# Designing an antibody Fv against an archaeal transcription elongation factor

The target was an archaeal transcription elongation factor, or possibly one domain of it. Its binding site combined a helix bearing aromatic, aliphatic and acidic side chains with neighbouring cysteine-containing loops.

Target sequence: MGRRRKKIIKLPKKRVPTVFLCPSCGKEAIKVEIDRKSNTATVKCGSCGLTREVKIKSIYGEVDAYCMFIDSYYVSSEAPADESGEREG

Starting Fv: VH: QVQLVESGPEMRKPGESLKISCKTSGYNFALSYIAWVRQLPGKGLQWMGIISAFSGAKRYHPSVQGHVTMSTDSSLTTAYLQWSSLKASDTGIYYCARRPFFGPERFGFGSWGQGTLVTVSS VL: DIQLTQSPDSLAVSLGERATINCKSSQSLLLSRSGRNQLAWYQHKSGQPPKLLFFWASTRASGVSDRFSGSGSGTDFTLTIDNLQAEDVALYYCQHNLRGLYNFGQGTKLEIK

Computed backbone of the complex, before any changes:
Amino acid sequence: MGRRRKKIIKLPKKRVPTVFLCPSCGKEAIKVEIDRKSNTATVKCGSCGLTREVKIKSIYGEVDAYCMFIDSYYVSSEAPADESGEREG
Amino acid sequence: QVQLVESGPEMRKPGESLKISCKTSGYNFALSYIAWVRQLPGKGLQWMGIISAFSGAKRYHPSVQGHVTMSTDSSLTTAYLQWSSLKASDTGIYYCARRPFFGPERFGFGSWGQGTLVTVSS
Amino acid sequence: DIQLTQSPDSLAVSLGERATINCKSSQSLLLSRSGRNQLAWYQHKSGQPPKLLFFWASTRASGVSDRFSGSGSGTDFTLTIDNLQAEDVALYYCQHNLRGLYNFGQGTKLEIK
């Protein structure tokens, strides 16, 4: 039996947040819009105008897409070209 | 009830490999980053790097980049720090710390492991 | 890179008195639109992990005594401990968390006089 895919993000509340914290300007003004046809999400800050598109998996909700965006935002610094100990892939 | 439990003390010689662990519980593992912070003898706290439990994205402090590797295993809810070749100057205490994705305390490291003493000497 | 410089490197303060620890950043830690400073304070006692005291420079973390306060903005920050107790003997660190970096200041050792 293969491993089951699991929901990556569970929040303790009944409802999913409609806006998120912007890592650039610090306002709670990020909205996520999912495009199921392309499996992408558009992340836009209503305060500072930051806009990014991230790839998502078909099972991702808005919270998952936001977490993917946050990770990509903070990885923008340069990494060494030759990192030992790369995980699979 | 957030807990981070690190693996026990380690004694090694220069040039040997080592992998230490940080077992987590009490929260959804994918909803946080794990940071590694060390204290070398006679020195203050030094941030070494941070890894996302969500995507595996990671960022190292330049002083340790290329020398250590961070990783996670979501099925074991565990973060790891490893060396392929230890130096005597790696002797120190190594802490893991949690930074959540959400909540007001995501702007600091609010939960910590107890520390792993690593001793590297000939 | 953002440098954090604490002062003094060490201090001794009598029980019941006020201890003051300063942290200076080489760059502003203030996010313009939120008005929040990306600075945290930690207490590190021997044999224990570090403990978060404040984030956003002045927001008290859960379980931190009212005797502690954080203040300042931009590049200059202060940790104040009123009515000093023996249990407050520790190293104290500021830390920035701007742009996904988490560097600490060099630390300040607090002792009882």
């Amino acid at each position: 039996m293969g491993r089951r895919r699991k929901k990556i993000i569970k929040l303790p509340k009944k409802r999913v947040p409609t806006v998120f914290l912007c890592p650039s300007c610090g306002k709670e003004a990020i909205k996520v819009e999912i495009d199921r046809k392309s499996n992408t999400a558009t992340v836009k800050c209503g305060s500072c105008g930051l806009t990014r598109e991230v790839k998502i998996k078909s099972i991702y909700g808005e919270v998952d897409a936001y977490c993917m965006f946050i990770d990509s935002y903070y990885v923008s610094s340069e990494a060494p070209a030759d990192e030992s100990g790369e995980r699979e892939g | 009830q957030v807990q981070l439990v690190e693996s026990g003390p380690e004694m090694r010689k220069p040039g040997e490999s080592l992998k230490i662990s940080c077992k987590t519980s009490g929260y959804n593992f994918a909803l946080s980053y794990i940071a590694w912070v060390r204290q070398l003898p006679g020195k203050g706290l030094q941030w070494m790097g941070i890894i996302s439990a969500f995507s595996g994205a990671k960022r190292y402090h330049p002083s340790v980049q290329g020398h250590v590797t961070m990783s996670t295993d979501s099925s074991l809810t565990t973060a790891y720090l490893q060396w392929s070749s230890l130096k005597a100057s790696d002797t120190g205490i190594y802490y893991c710390a949690r930074r959540p994705f959400f909540g007001p305390e995501r702007f600091g490291f609010g939960s910590w492991g107890q520390g792993t003493l690593v001793t590297v000497s000939s | 890179d953002i440098q954090l410089t604490q002062s003094p490197d060490s201090l001794a303060v009598s029980l019941g008195e006020r201890a003051t620890i300063n942290c200076k950043s080489s760059q502003s830690l203030l996010l313009s639109r939120s008005g929040r400073n990306q600075l945290a304070w930690y207490q590190h006692k021997s044999g224990q992990p570090p403990k978060l005291l404040f984030f956003w420079a002045s927001t008290r973390a859960s379980g931190v005594s009212d005797r502690f306060s954080g203040s300042g903005s931009g590049t200059d920050f202060t940790l104040t401990i009123d009515n000093l107790q023996a249990e407050d003997v520790a190293l104290y660190y500021c830390q920035h968390n701007l742009r996904g970096l988490y560097n600490f200041g060099q630390g300040t050792k607090l002792e009882i006089k």

Residues were numbered sequentially along each chain, not by an antibody scheme. All structures were computed, and every outcome came from comparing predictions rather than measurements.

## Design 1: heavy-chain N28P + F54I

Heavy-chain N28 only grazed target I9, whereas heavy-chain F54 lay against target Y60, D64, C67 and M68. For this variant, predicted affinity declined sharply. No reliable pose emerged. Isoleucine may have covered the helix less well than the ring, or proline may have distorted CDR-H1.

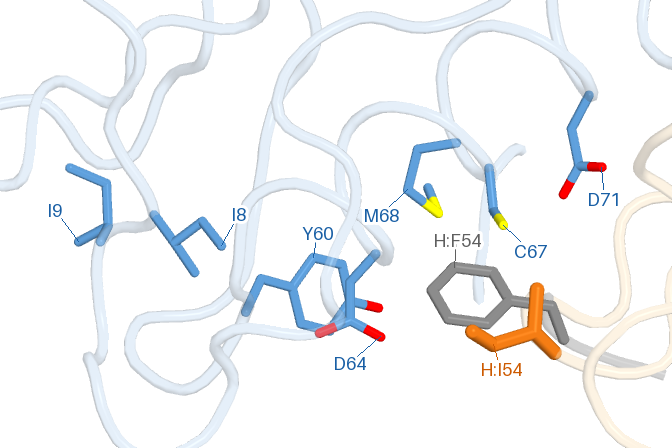
Heavy-chain F54I near target Y60, D64, C67 and M68, with the old side chain gray, the new one orange and target residues blue. Each close-up shows one of several predicted models, with close polar atoms joined by dashes; the description keeps to bonds found in a majority of the models.

## Design 2: heavy-chain G56F + F102P

Heavy-chain G56 had no steady contact, while F102 in CDR-H3 nestled among target F20, V63, Y66 and C67. The computed verdict was greatly reduced binding. The Fv could not be placed with confidence, plausibly because a hydrophobic patch lost its partner, though replacing glycine could also have strained CDR-H2.

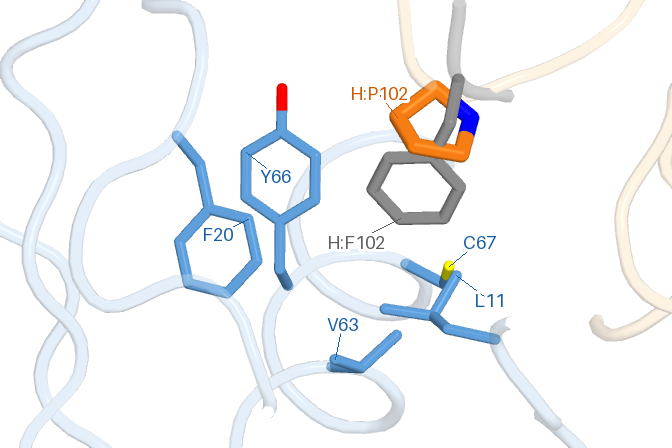
Heavy-chain F102P overlaid on the earlier pose, near target F20, V63, Y66 and C67.

## Design 3: heavy-chain L31E + light-chain G100A

Heavy-chain L31 rested on target I9, and light-chain G100 brushed target Y74. With these changes, modelled association seemed to deteriorate severely. No dependable pose remained. Charge beside isoleucine or crowding in CDR-L3 might have been responsible.

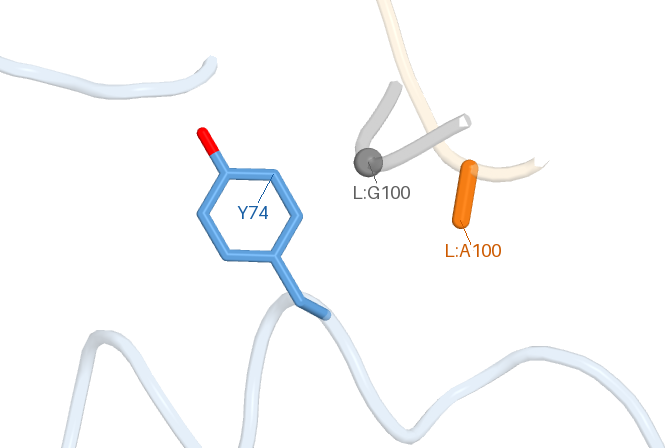
Light-chain G100A overlaid on the earlier pose, near target Y74.

## Design 4: heavy-chain L31F + F54L

Heavy-chain L31 contacted target I9, and heavy-chain F54 covered target Y60, D64, C67 and M68. Predicted affinity fell steeply, and the new contacts were uncertain. Both changes preserved hydrophobicity, suggesting that shape mattered at one or both positions.

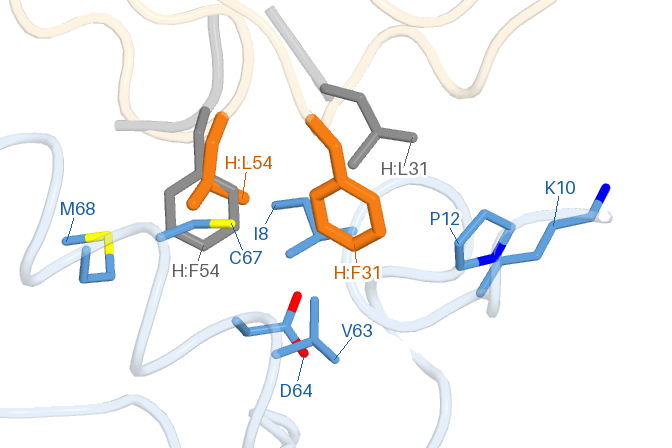
Heavy-chain L31F + F54L near target I8, K10, P12, D64, C67 and M68.

## Design 5: heavy-chain F102K + light-chain S34T

Heavy-chain F102 occupied the patch around target F20 and Y66. Light-chain S34 touched target G26 and shared a backbone hydrogen bond with target C25. The predicted verdict was much weaker binding, without a trustworthy pose. Burying lysine's charge was probably costly, although threonine's branching could have contributed.

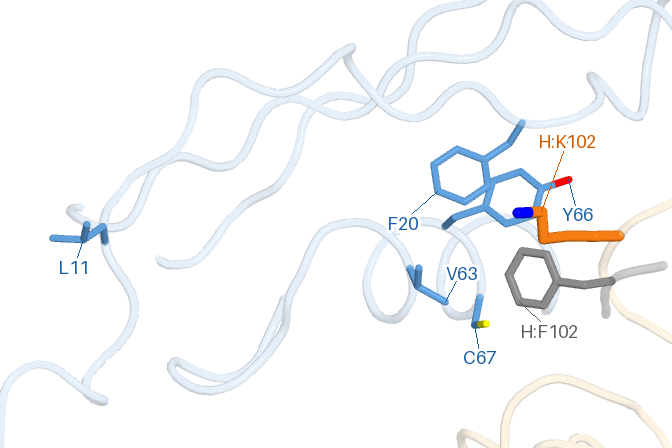
Heavy-chain F102K near target F20, V63, Y66 and C67.

## Design 6: heavy-chain S55A + light-chain R33E

Heavy-chain S55 hydrogen-bonded to target D71, while light-chain R33 lay along target C25, K27, S47 and C48, making backbone hydrogen bonds. Modelled association seemed to deteriorate greatly, leaving the pose unresolved. Alanine lacked the hydroxyl that bonded to aspartate, and glutamate reversed a charge; either could have hurt.

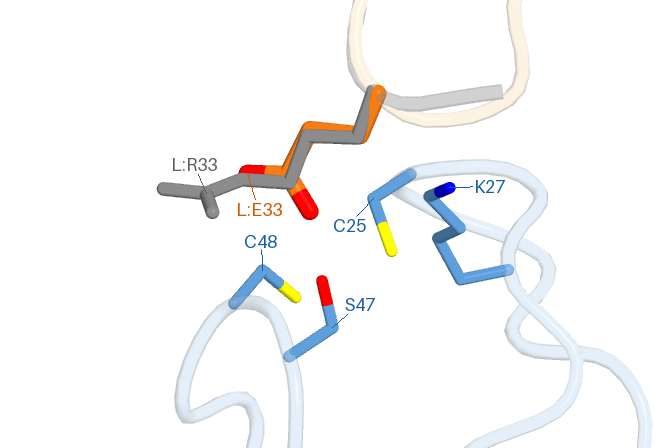
Light-chain R33E overlaid on the earlier pose, near target C25, K27, S47 and C48.

## Design 7: heavy-chain L31D + R106M

Heavy-chain L31 touched target I9, and heavy-chain R106 formed a salt bridge with target E28. For this variant, predicted affinity declined. With no reliable pose, the cause stayed unclear: aspartate may have suited the nonpolar contact poorly, or the bridge may have mattered in this arrangement.

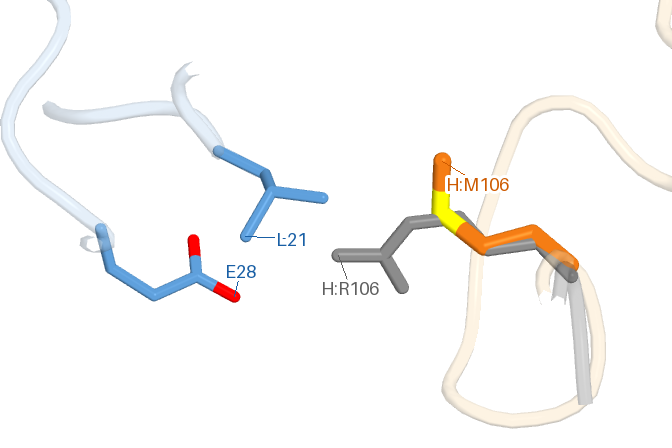
Heavy-chain R106M overlaid on the earlier pose, near target L21 and E28.

## Design 8: heavy-chain S52Q + light-chain L31Q

Heavy-chain S52 hydrogen-bonded to target D71, and light-chain L31 leaned on target C25. The computed verdict was sharply reduced binding, with no convincing placement. Glutamine may have been too long to replace serine, or too polar to replace leucine.

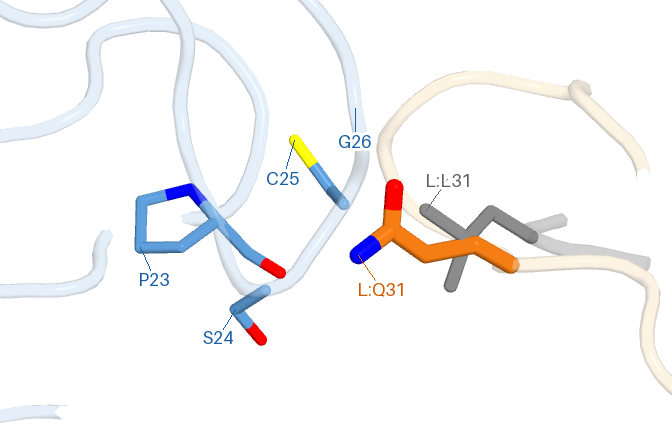
Light-chain L31Q overlaid on the earlier pose, near target P23 through G26.

## Design 9: heavy-chain Y33M + A57I

Heavy-chain Y33 pressed against target I70 and D71, hydrogen-bonding to the latter, while heavy-chain A57 touched target V75. Modelled association seemed to improve greatly, and this replaced the starting Fv as the best design so far.

The pose shifted. Heavy-chain M33 only skimmed target I70 and D71, and heavy-chain I57 met target D71. Heavy-chain S55 and R59 gained contacts with target M68 and Y74, respectively. The benefit perhaps came from reseating CDR-H2 along the helix, but neither change could be credited alone.

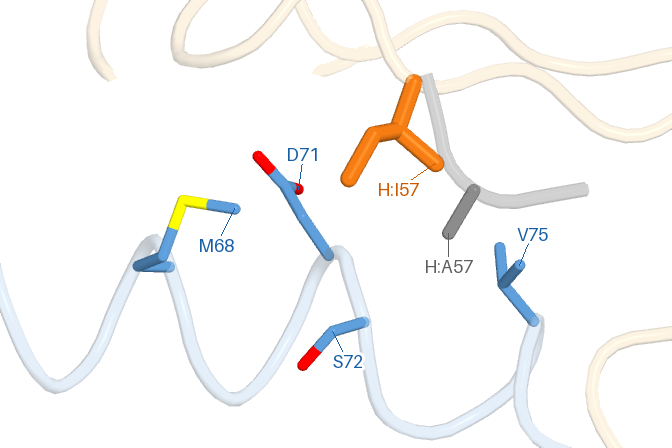
Heavy-chain A57I near target M68, D71, S72 and V75.

## Design 10: light-chain L31D + R33V

Both light-chain residues touched target C25, and R33 also met target C48 and formed a salt bridge with target E83. Predicted affinity dropped far below that of design 9.

Light-chain D31 hydrogen-bonded to target S24, and light-chain V33 touched target C48. The shifted pose gained some helix contacts but lost others, along with the salt bridges to target E83 and E28. Those losses possibly outweighed the gains.

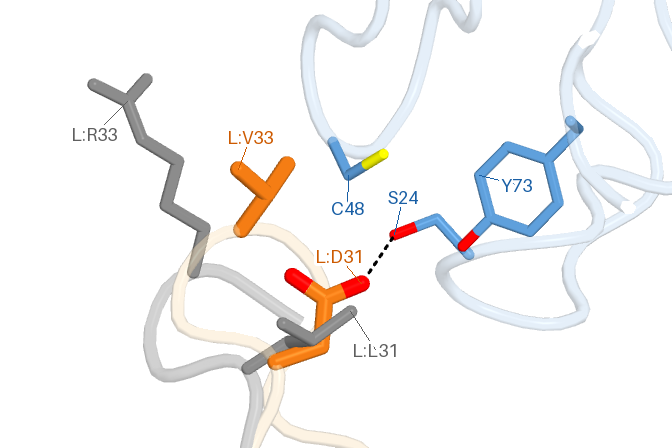
Light-chain L31D + R33V near target S24, C48 and Y73, with the old binder overlaid on the new pose.

## Design 11: heavy-chain F101H + light-chain Q38R

Heavy-chain F101 lay against target C67, I70 and D71; light-chain Q38 had no steady partner. The predicted verdict was improved binding, and both changes joined those of design 9 in the best design so far.

Heavy-chain H101 still covered target C67 and I70 while hydrogen-bonding to D71. Light-chain R38 reached target Y73 with packing and a hydrogen bond. As the pose moved, heavy-chain M33 settled onto target I70, Y74 and V75, and heavy-chain R106 lost its bridge to target E28. A polar ring beside aspartate and a longer reach toward tyrosine could each have helped.

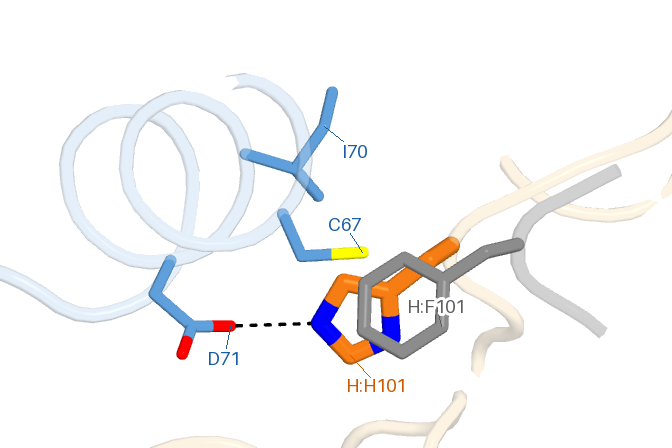
Heavy-chain F101H near target C67, I70 and D71.

## Design 12: heavy-chain F54G + F102I

Heavy-chain F54 covered target Y60, D64, C67 and M68, and heavy-chain F102 met target F20, Y66 and C67. Against design 11, modelled association seemed to deteriorate severely. No credible pose survived, probably because removing both rings left much hydrophobic surface unmatched.

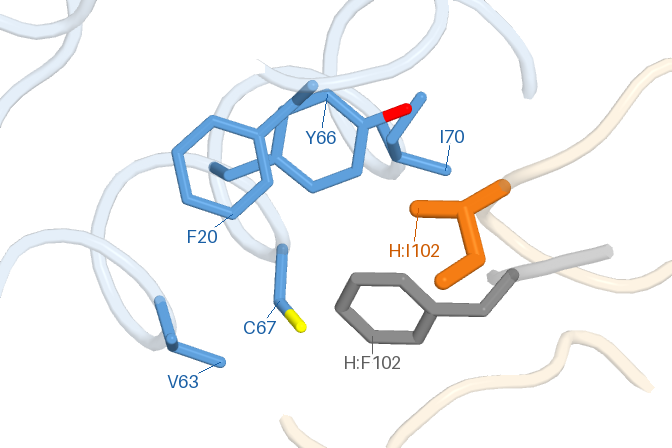
Heavy-chain F102I overlaid on the earlier pose, near target F20, Y66 and C67.

## Design 13: heavy-chain R59Y + light-chain R33K

Heavy-chain R59 touched target V75 and S77, and light-chain R33 touched target G49 and D82. For this variant, predicted affinity declined steeply.

Heavy-chain Y59 retained target V75 and bonded to the backbone of target D71, but light-chain K33 merely grazed target S24, C48 and E86. The pose shifted and heavy-chain M33 lost its helix packing, a likely cost.

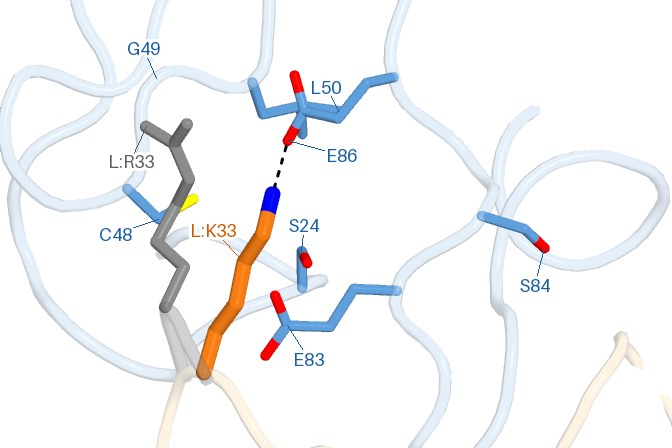
Light-chain R33K near target S24, C48, G49 and E86.

## Design 14: heavy-chain F107Y + light-chain R33Y

Heavy-chain F107 rested on target L21 and P23, and light-chain R33 on target G49 and D82. The computed verdict was reduced binding.

Heavy-chain Y107 kept its packing, and it and heavy-chain R106 gained hydrogen bonds to the target backbone at C22 and L21, respectively. Light-chain Y33 met target C48 and D82. These contacts did not explain the decline.

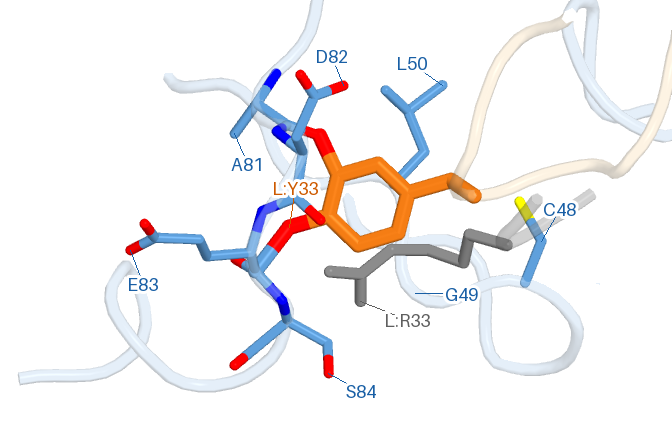
Light-chain R33Y near target C48, G49 and D82.

## Design 15: heavy-chain F102H + light-chain R36Y

Heavy-chain F102 contacted target F20, Y66 and C67, while light-chain R36 touched target C25 and bonded to its backbone. Modelled association seemed to weaken greatly.

In a shifted pose, heavy-chain H102 retained only target F20, and light-chain Y36 lay on target G26 without the hydrogen bond. Histidine was perhaps too polar for this patch, although the lost bond could also have mattered.

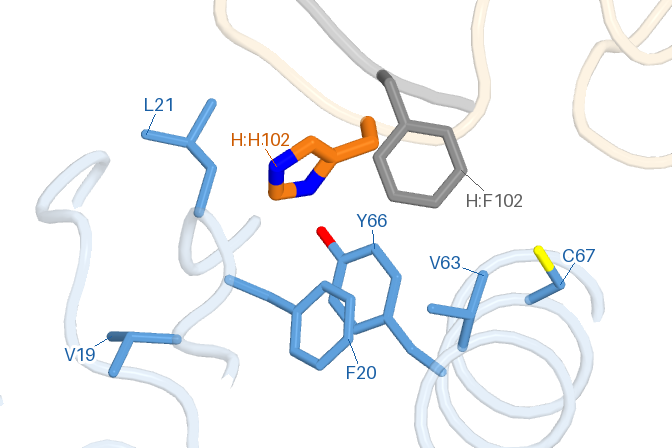
Heavy-chain F102H near target F20, V63, Y66 and C67.

## Design 16: heavy-chain R99M + R106M

Heavy-chain R99 touched target Y74, while heavy-chain R106 touched target L21 and hydrogen-bonded to target Y66. Predicted affinity improved over design 11, and both changes were kept.

Heavy-chain M99 stayed on target Y74. Heavy-chain M106 met target L21 and I70, its backbone bonding to target Y74, and heavy-chain F107 traded target L21 for G26. Methionines probably suited this nonpolar surface by packing without burying charge. R106M had also appeared in design 7, but with a different partner change and with a salt bridge still to lose.

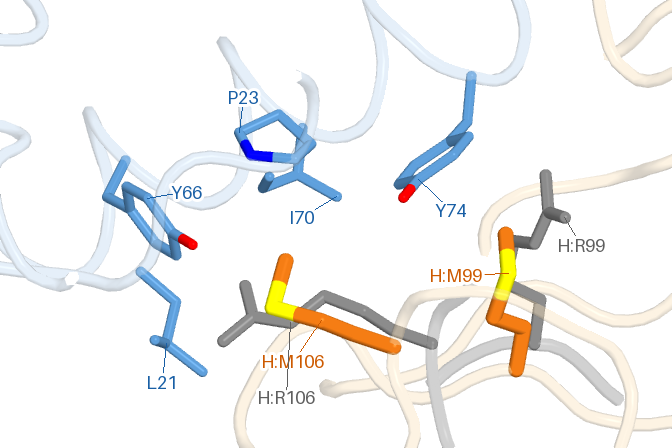
Heavy-chain R99M + R106M near target L21, Y66, I70 and Y74.

## The best design overall

Design 16 was the best, with predicted binding far better than at the start. It carried heavy-chain Y33M + A57I + R99M + F101H + R106M and light-chain Q38R.

Final Fv: VH: QVQLVESGPEMRKPGESLKISCKTSGYNFALSMIAWVRQLPGKGLQWMGIISAFSGIKRYHPSVQGHVTMSTDSSLTTAYLQWSSLKASDTGIYYCARMPHFGPEMFGFGSWGQGTLVTVSS VL: DIQLTQSPDSLAVSLGERATINCKSSQSLLLSRSGRNRLAWYQHKSGQPPKLLFFWASTRASGVSDRFSGSGSGTDFTLTIDNLQAEDVALYYCQHNLRGLYNFGQGTKLEIK

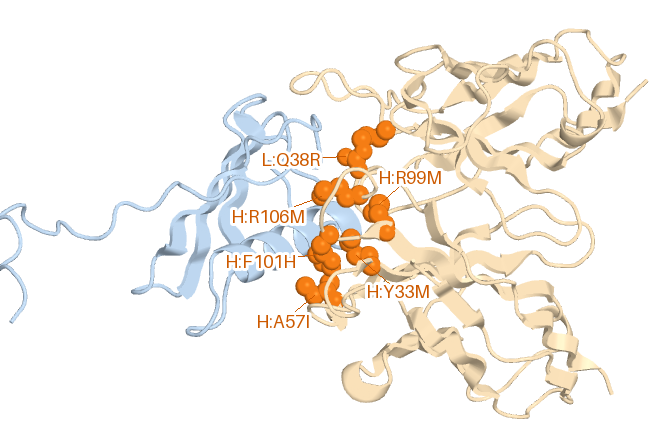
The final complex, with the target pale blue, the binder pale orange and changed side chains as orange spheres.

## What this target wanted from a binder

The predictions favored hydrophobic coverage of the helix and its flank: phenylalanine at heavy-chain 54 against target Y60, C67 and M68, and at heavy-chain 102 against target F20, V63 and Y66. Methionines at heavy-chain 33, 99 and 106, with isoleucine at 57, suited the surface formed by target L21, I70, Y74 and V75.

They also favored compact hydrogen-bond donors around target D71, supplied by heavy-chain S52, S55 and H101. A long donor, light-chain R38, reached target Y73, while light-chain R33, S34 and R36 bonded to the target backbone at G49, S24 and C25.

The predictions argued against replacing heavy-chain F54, F102 or L31, or light-chain R33, since every design that did so fared worse. Extra hydrogen bonds alone did not ensure a predicted gain. Because changes always came in pairs, each single-position preference remained an inference.